Editing a nanobody against a plasmid stabilization protein

The starting design is a 121-residue nanobody modeled against a mostly helical face of a plasmid stabilization protein from Hyphomicrobiales. All structures and effects on binding are computed estimates, and none has been tested experimentally.

Target sequence: MAAVVYSKRARADMLDLWLWIAEKNGPPIADTVIDRIEQRISSLERHPQMGPKRPDIARGARILVIERWLVLYTCDSDDVRIVRVIDGASDLRDIGWEE

Starting nanobody, numbered sequentially rather than by an antibody scheme: QVQLVESGGGLVQPGGSLRLSCAASGIILRFSDAGWYRQAPGKQRELVARSTSGGSTEYADSVKGRFTISRDNDKSTVYLQMNSLKPEDTAVYYCNIEYVLGGSGEYEESWGQGTQVTVSS

The two are predicted to dock like this:
Amino acid sequence: MAAVVYSKRARADMLDLWLWIAEKNGPPIADTVIDRIEQRISSLERHPQMGPKRPDIARGARILVIERWLVLYTCDSDDVRIVRVIDGASDLRDIGWEE
Amino acid sequence: QVQLVESGGGLVQPGGSLRLSCAASGIILRFSDAGWYRQAPGKQRELVARSTSGGSTEYADSVKGRFTISRDNDKSTVYLQMNSLKPEDTAVYYCNIEYVLGGSGEYEESWGQGTQVTVSS
């Protein structure tokens, strides 16, 4: 099984999402939504290549669609690195990679 | 404001146990890396145990098998269970939290004031 690690920017994305949901719906709902996203991301442990390649974004980039969110990640050897977790309406050309 | 408050230290006999707590306010622990460090008089501060937000743990060789780091994200609290304590475990124990700033993704670091652990007869 592959190891899944989050980049510092992806952790910030998850925090920002949690805060946004918690402001609107309260912390328990925010926890539930983030749990759901993390559970889907954890499937990359068994299936690291399930997201389609997106070389137009960056070399080695892959994308996993989770509900309304996009997970940008790379897969190399036994490492899955989550680079971004963003709104599905985002312009991918404007996304900072590896920050 | 980020504040870290350690508690649970004290005087204990060799072979005894203590549980340290670090209550973290002003951060969302769920997204933070946390650790315990210790410093004995005249020595440099050293890592004791570390827990990442992703669930990985790391221990100093001198405490493996005796100490366990854990966290309760709902209570925003990090714990260090210390069993089979030895005189060489005597030190001030400090909680350390590395948390992510929203938007930027930069890490910031915060330290508690420390709690004294003394192991002696």

In the binder's CDR1 loop, F31 rests against target M14, L15, W18 and I34, with I28 sharing L15 and W18. Binder R30 lies against target I34 and forms salt bridges with D31, D35 and E38. In CDR3, V100 touches target A12, the G103 backbone hydrogen-bonds to target D16, and Y107 both leans on and hydrogen-bonds to target R11. Framework D74 sits near the like-charged target D31. Each candidate is built on the best design so far, called the template.

1. The R30S/V100G edits are predicted to hurt binding badly. Serine cannot make R30's salt bridges to the target's acidic cluster, and glycine removes the side chain that touched target A12. No reliable pose emerges. Losing the charge pairing is a plausible cause, but the two edits cannot be separated.

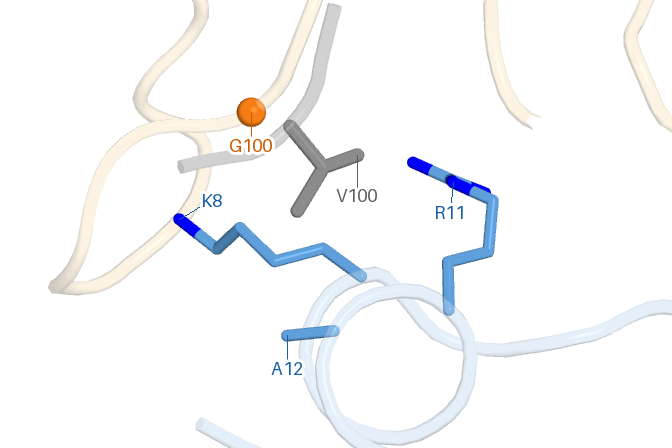
V100G is laid onto the earlier pose near target K8, R11 and A12, with the old side chain gray, the new orange and target residues blue. Each close-up shows one of several predicted models, with close polar atoms joined by dashes; the text counts only contacts that most of the models share.

2. For G54Y, the predicted direction of binding is upward. This CDR2 glycine had no stable contact, whereas tyrosine reaches V5 and Y6 on a target strand. The added packing apparently outweighs the loss of binder Y107's hydrogen bond to target R11. G54Y enters the template.

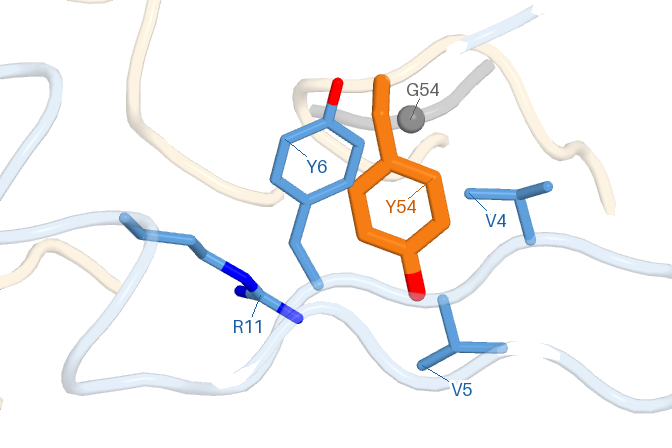
G54Y is shown with target V4, V5, Y6 and R11.

3. In silico, G102L/G103E should lower affinity. In CDR3, leucine turns a glancing contact into packing against target A12 and L15, but glutamate loses the backbone hydrogen bonds that G103 makes to target R9 and D16 in the template. The loop may need glycine's flexibility, or an acid may be unwelcome near D16. Neither edit is kept.

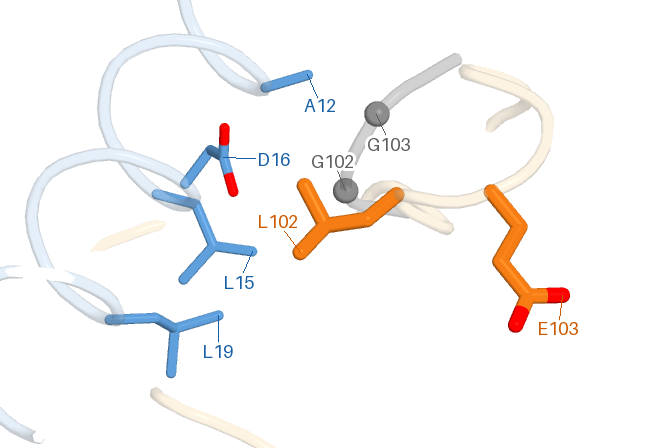
G102L/G103E is shown with target A12, L15, D16 and L19.

4. The F31L/Y107F edits seem to hurt predicted binding severely. Leucine replaces the ring lying on target M14, L15, W18 and I34, while phenylalanine removes the hydroxyl from a residue touching target K8. Poorer filling of the hydrophobic patch is a reasonable suspicion, though two edits and no dependable pose leave it unproven.

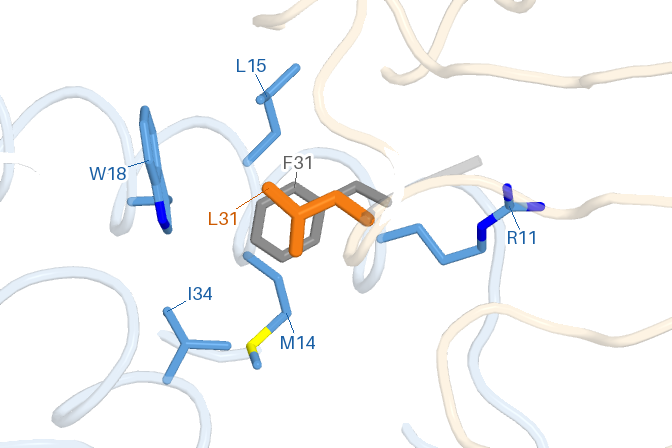
F31L is shown with target R11, M14, L15, W18 and I34.

5. With S104Y/Y107D, computed binding moves downward. Binder S104 grazed target R9, and tyrosine finds no lasting partner. Binder D107 keeps contact with target K8 and adds a salt bridge to R11, but V100 leaves target A12 and G103 loses its bond to target R9. The new charge pair may not repay these losses along CDR3.

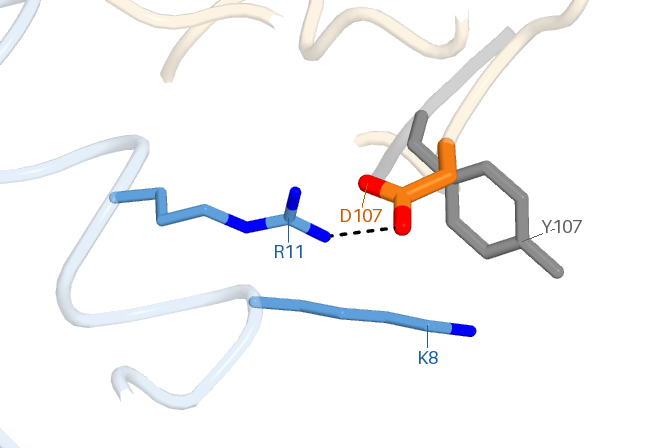
Y107D is shown with target K8 and R11.

6. In the model, D33N should reduce affinity. In the template, this CDR1 aspartate forms a salt bridge with target R11, which asparagine only brushes. The two side chains are similar in size, so the lost charge probably accounts for the cost in this setting. The template is unchanged.

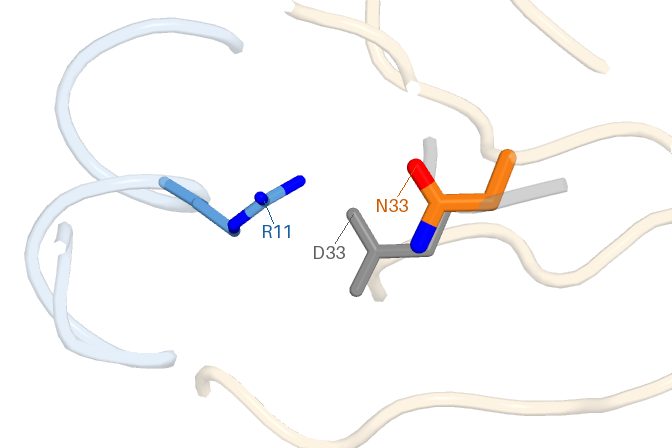
D33N is shown with target R11.

7. The G102H edit seems to do little to predicted binding. Where glycine skimmed the target helix, histidine hydrogen-bonds to D16 and rests on L19. Binder Y107 also regains its bond to target R11. However, V100 loses contact with that arginine and G103 its bond to target R9, so gains and losses may cancel. The edit is not carried forward.

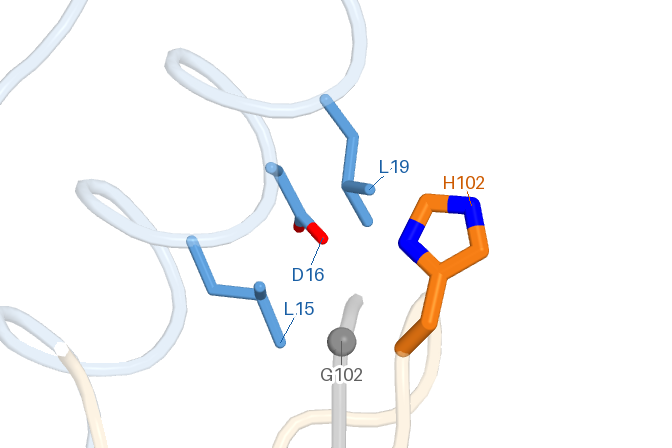
G102H is shown with target L15, D16 and L19.

8. For E98I, predicted binding heads downward. Neither side chain at this CDR3 position holds a contact with the target. Elsewhere, binder Y107 recovers its packing and hydrogen bond with target R11, while G103 loses its bond to target R9. These contacts do not clearly explain the decline.

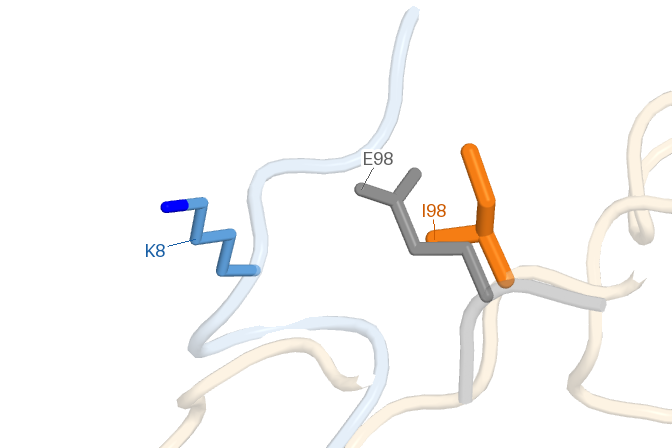
E98I is shown with target K8.

9. In silico, I28Y/Y54R should lower affinity sharply. Binder Y28 keeps isoleucine's contacts with target L15 and W18 and adds L19, while R54 retains target Y6 but loses V5. Arginine may cover the strand less well than a ring does, although the extra bulk at position 28 could also contribute.

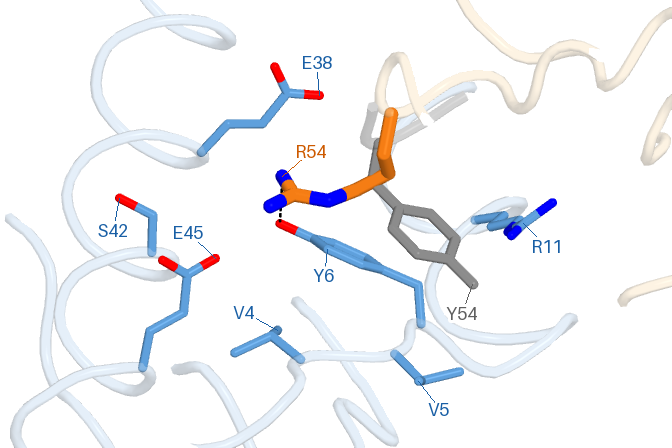
Y54R is shown with target residues including V5, Y6, R11, E38 and E45.

10. The S32A/Y107W edits are predicted to help binding. Position 32 in CDR1 has no stable target contact before or after. Where Y107 touched only target K8, tryptophan lies against both K8 and R11 and hydrogen-bonds to the K8 backbone. Its broad ring plausibly suits their long aliphatic stems, though its effect is not isolated from S32A. Both edits join the template, despite binder V100 losing target R11 and G103 losing its bond to target R9.

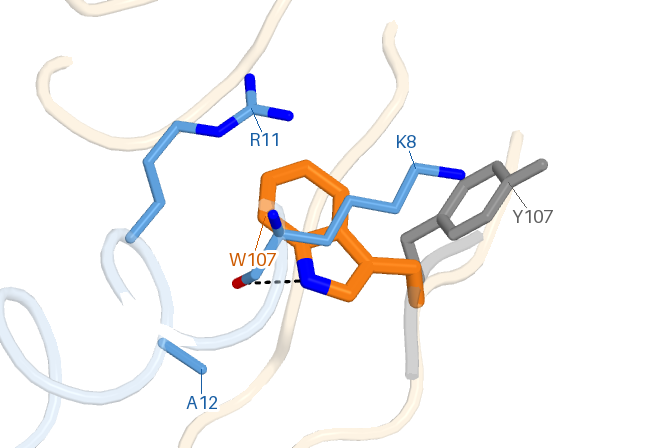
Y107W is shown with target K8, R11 and A12.

11. With L101P, the expected direction of binding is downward. The CDR3 leucine only grazed target L15, and proline makes no lasting contact. So small a loss explains little, but proline's restricted backbone may fit this part of the loop poorly.

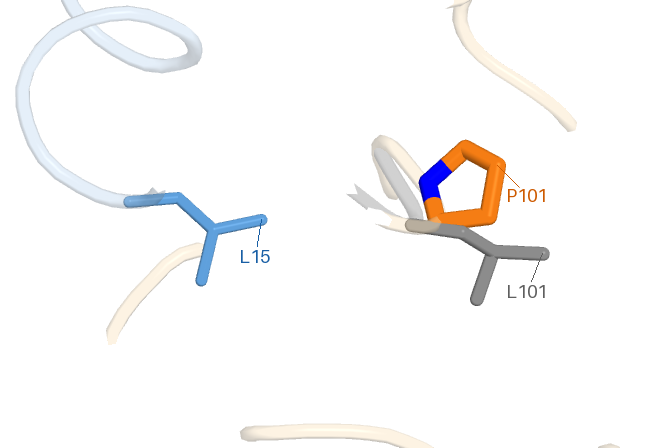
L101P is shown with target L15.

12. By computation, F31Y/V100I should greatly reduce affinity. Tyrosine brings a polar hydroxyl to the target's hydrophobic patch around M14 and W18, and isoleucine enlarges a side chain already touching target A12 and L15. Either could upset a close fit, but the model offers no trustworthy pose to inspect.

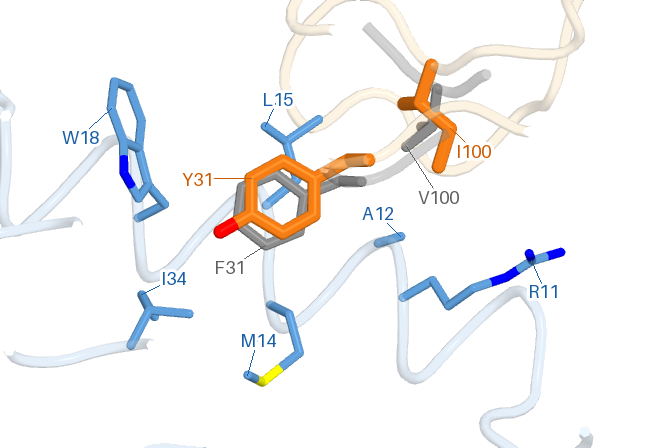
F31Y/V100I is shown with target R11, A12, M14, L15, W18 and I34.

13. The F31N/G103K edits seem to do heavy damage to modeled binding. A small polar amide replaces the ring on the target's hydrophobic patch, and lysine replaces the glycine whose backbone bonded to target D16. Again the binder cannot be placed with confidence. This fits a need for phenylalanine at 31, though lysine may share the blame.

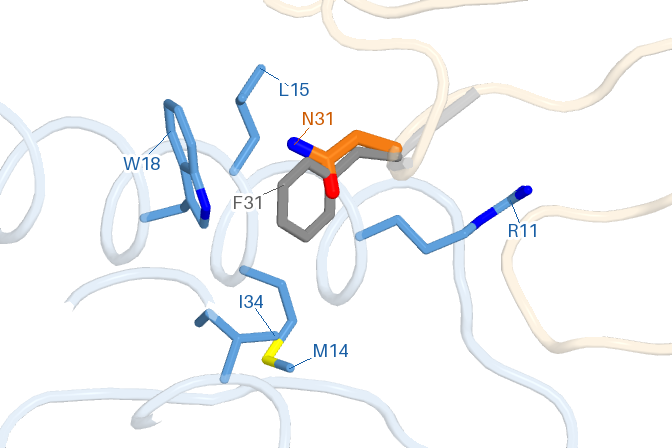
F31N is laid onto the earlier pose near target R11, M14, L15, W18 and I34.

14. For D33N/G102P, predicted binding moves upward. Proline settles against target L19, which glycine scarcely reached. Binder N33 gives up the salt bridge to target R11, but that arginine now touches binder F31 and hydrogen-bonds to the R30 backbone, despite coming near R30's positive charge. D33N alone was unfavorable on an earlier template, so proline may drive the gain, or the changed surroundings may make the bridge dispensable. Both edits enter the template.

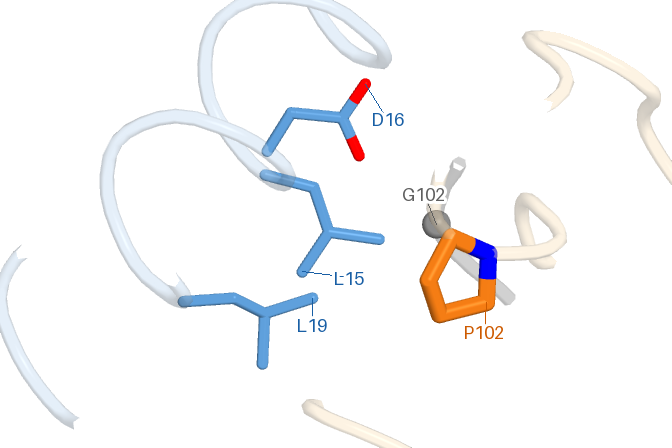
G102P is shown with target L15, D16 and L19.

15. In silico, Y54R/W107Y should weaken affinity. Binder R54 keeps target Y6 but loses V5 and R11, while Y107 keeps R11 but loses both interactions with K8. The pose shifts: target R11 trades binder R30 and F31 for V100 and the G105 backbone, and binder P102 gains target L15. These new contacts apparently cannot replace what the two original rings supplied.

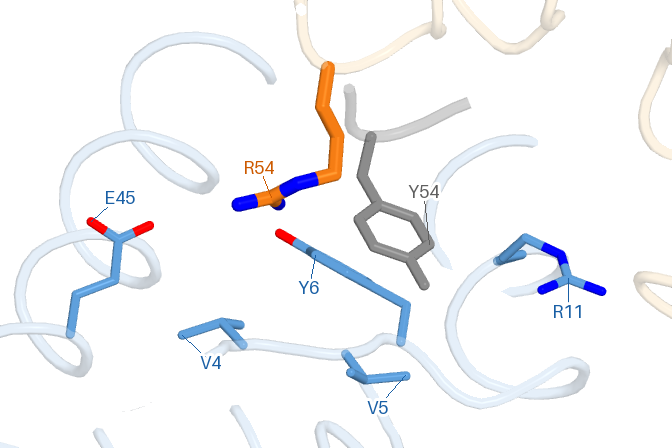
Y54R is shown with target V4, V5, Y6, R11 and E45.

16. The Y54F/G103L edits are predicted to hurt binding greatly. Without its hydroxyl, binder residue 54 keeps target Y6 but loses V5 and R11. Binder L103 preserves the backbone bond to target D16. The hydroxyl may help seat the ring, or leucine may strain the loop, but the contacts alone hardly explain so large a drop.

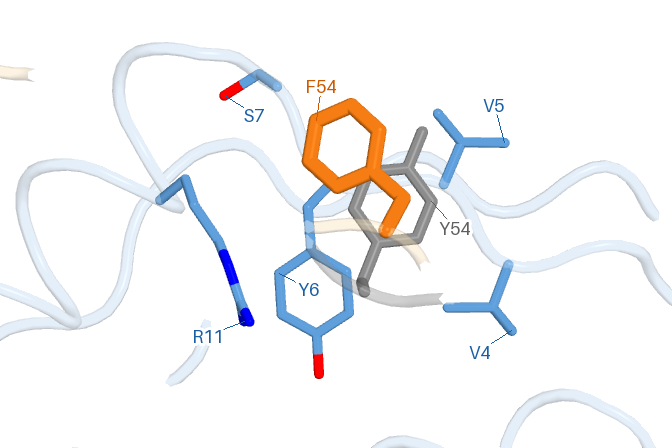
Y54F is shown with target V4, V5, Y6, S7 and R11.

The best design is candidate 14, which carries S32A/D33N/G54Y/G102P/Y107W. It is predicted to bind far better than the start, and its interface is modeled with confidence.

Final sequence: QVQLVESGGGLVQPGGSLRLSCAASGIILRFANAGWYRQAPGKQRELVARSTSYGSTEYADSVKGRFTISRDNDKSTVYLQMNSLKPEDTAVYYCNIEYVLPGSGEWEESWGQGTQVTVSS

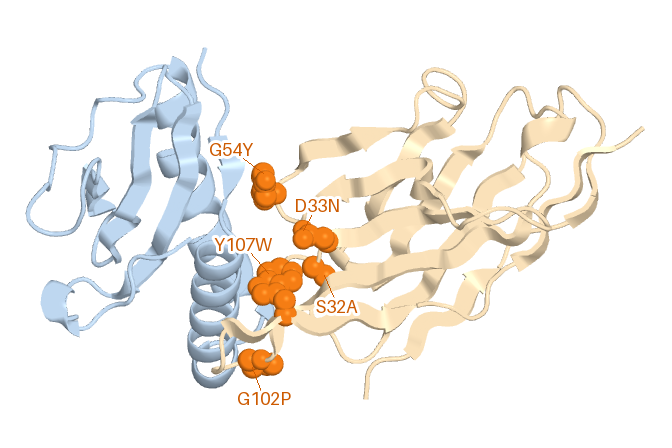
The final complex shows the target in pale blue and the binder in pale orange, with side chains that differ from the start as orange spheres.

Against this target, the predictions favor hydrophobic cover for M14, L15, W18 and I34, supplied by binder F31 with help from I28. Beside it they favor a positive side chain, R30, facing target D31, D35 and E38. Tyrosine at binder 54 extends the interface onto target V5 and Y6, and is the only gain traced to a single edit.

In CDR3, the favored design has compact nonpolar V100 and P102 along target A12, L15 and L19, glycine at 103 offering its backbone to target D16, and a broad W107 ring across target K8 and R11. That arginine can apparently do without a salt bridge when it has aromatic neighbors and hydrogen bonds from binder S53 and the R30 backbone.

The predictions discourage replacing F31, Y54 or G103, or stripping the side chains from R30 and V100, although all of that evidence comes from paired edits. They also disfavor isoleucine at 98 and proline at 101, so a binder position with little target contact should not be assumed free to change.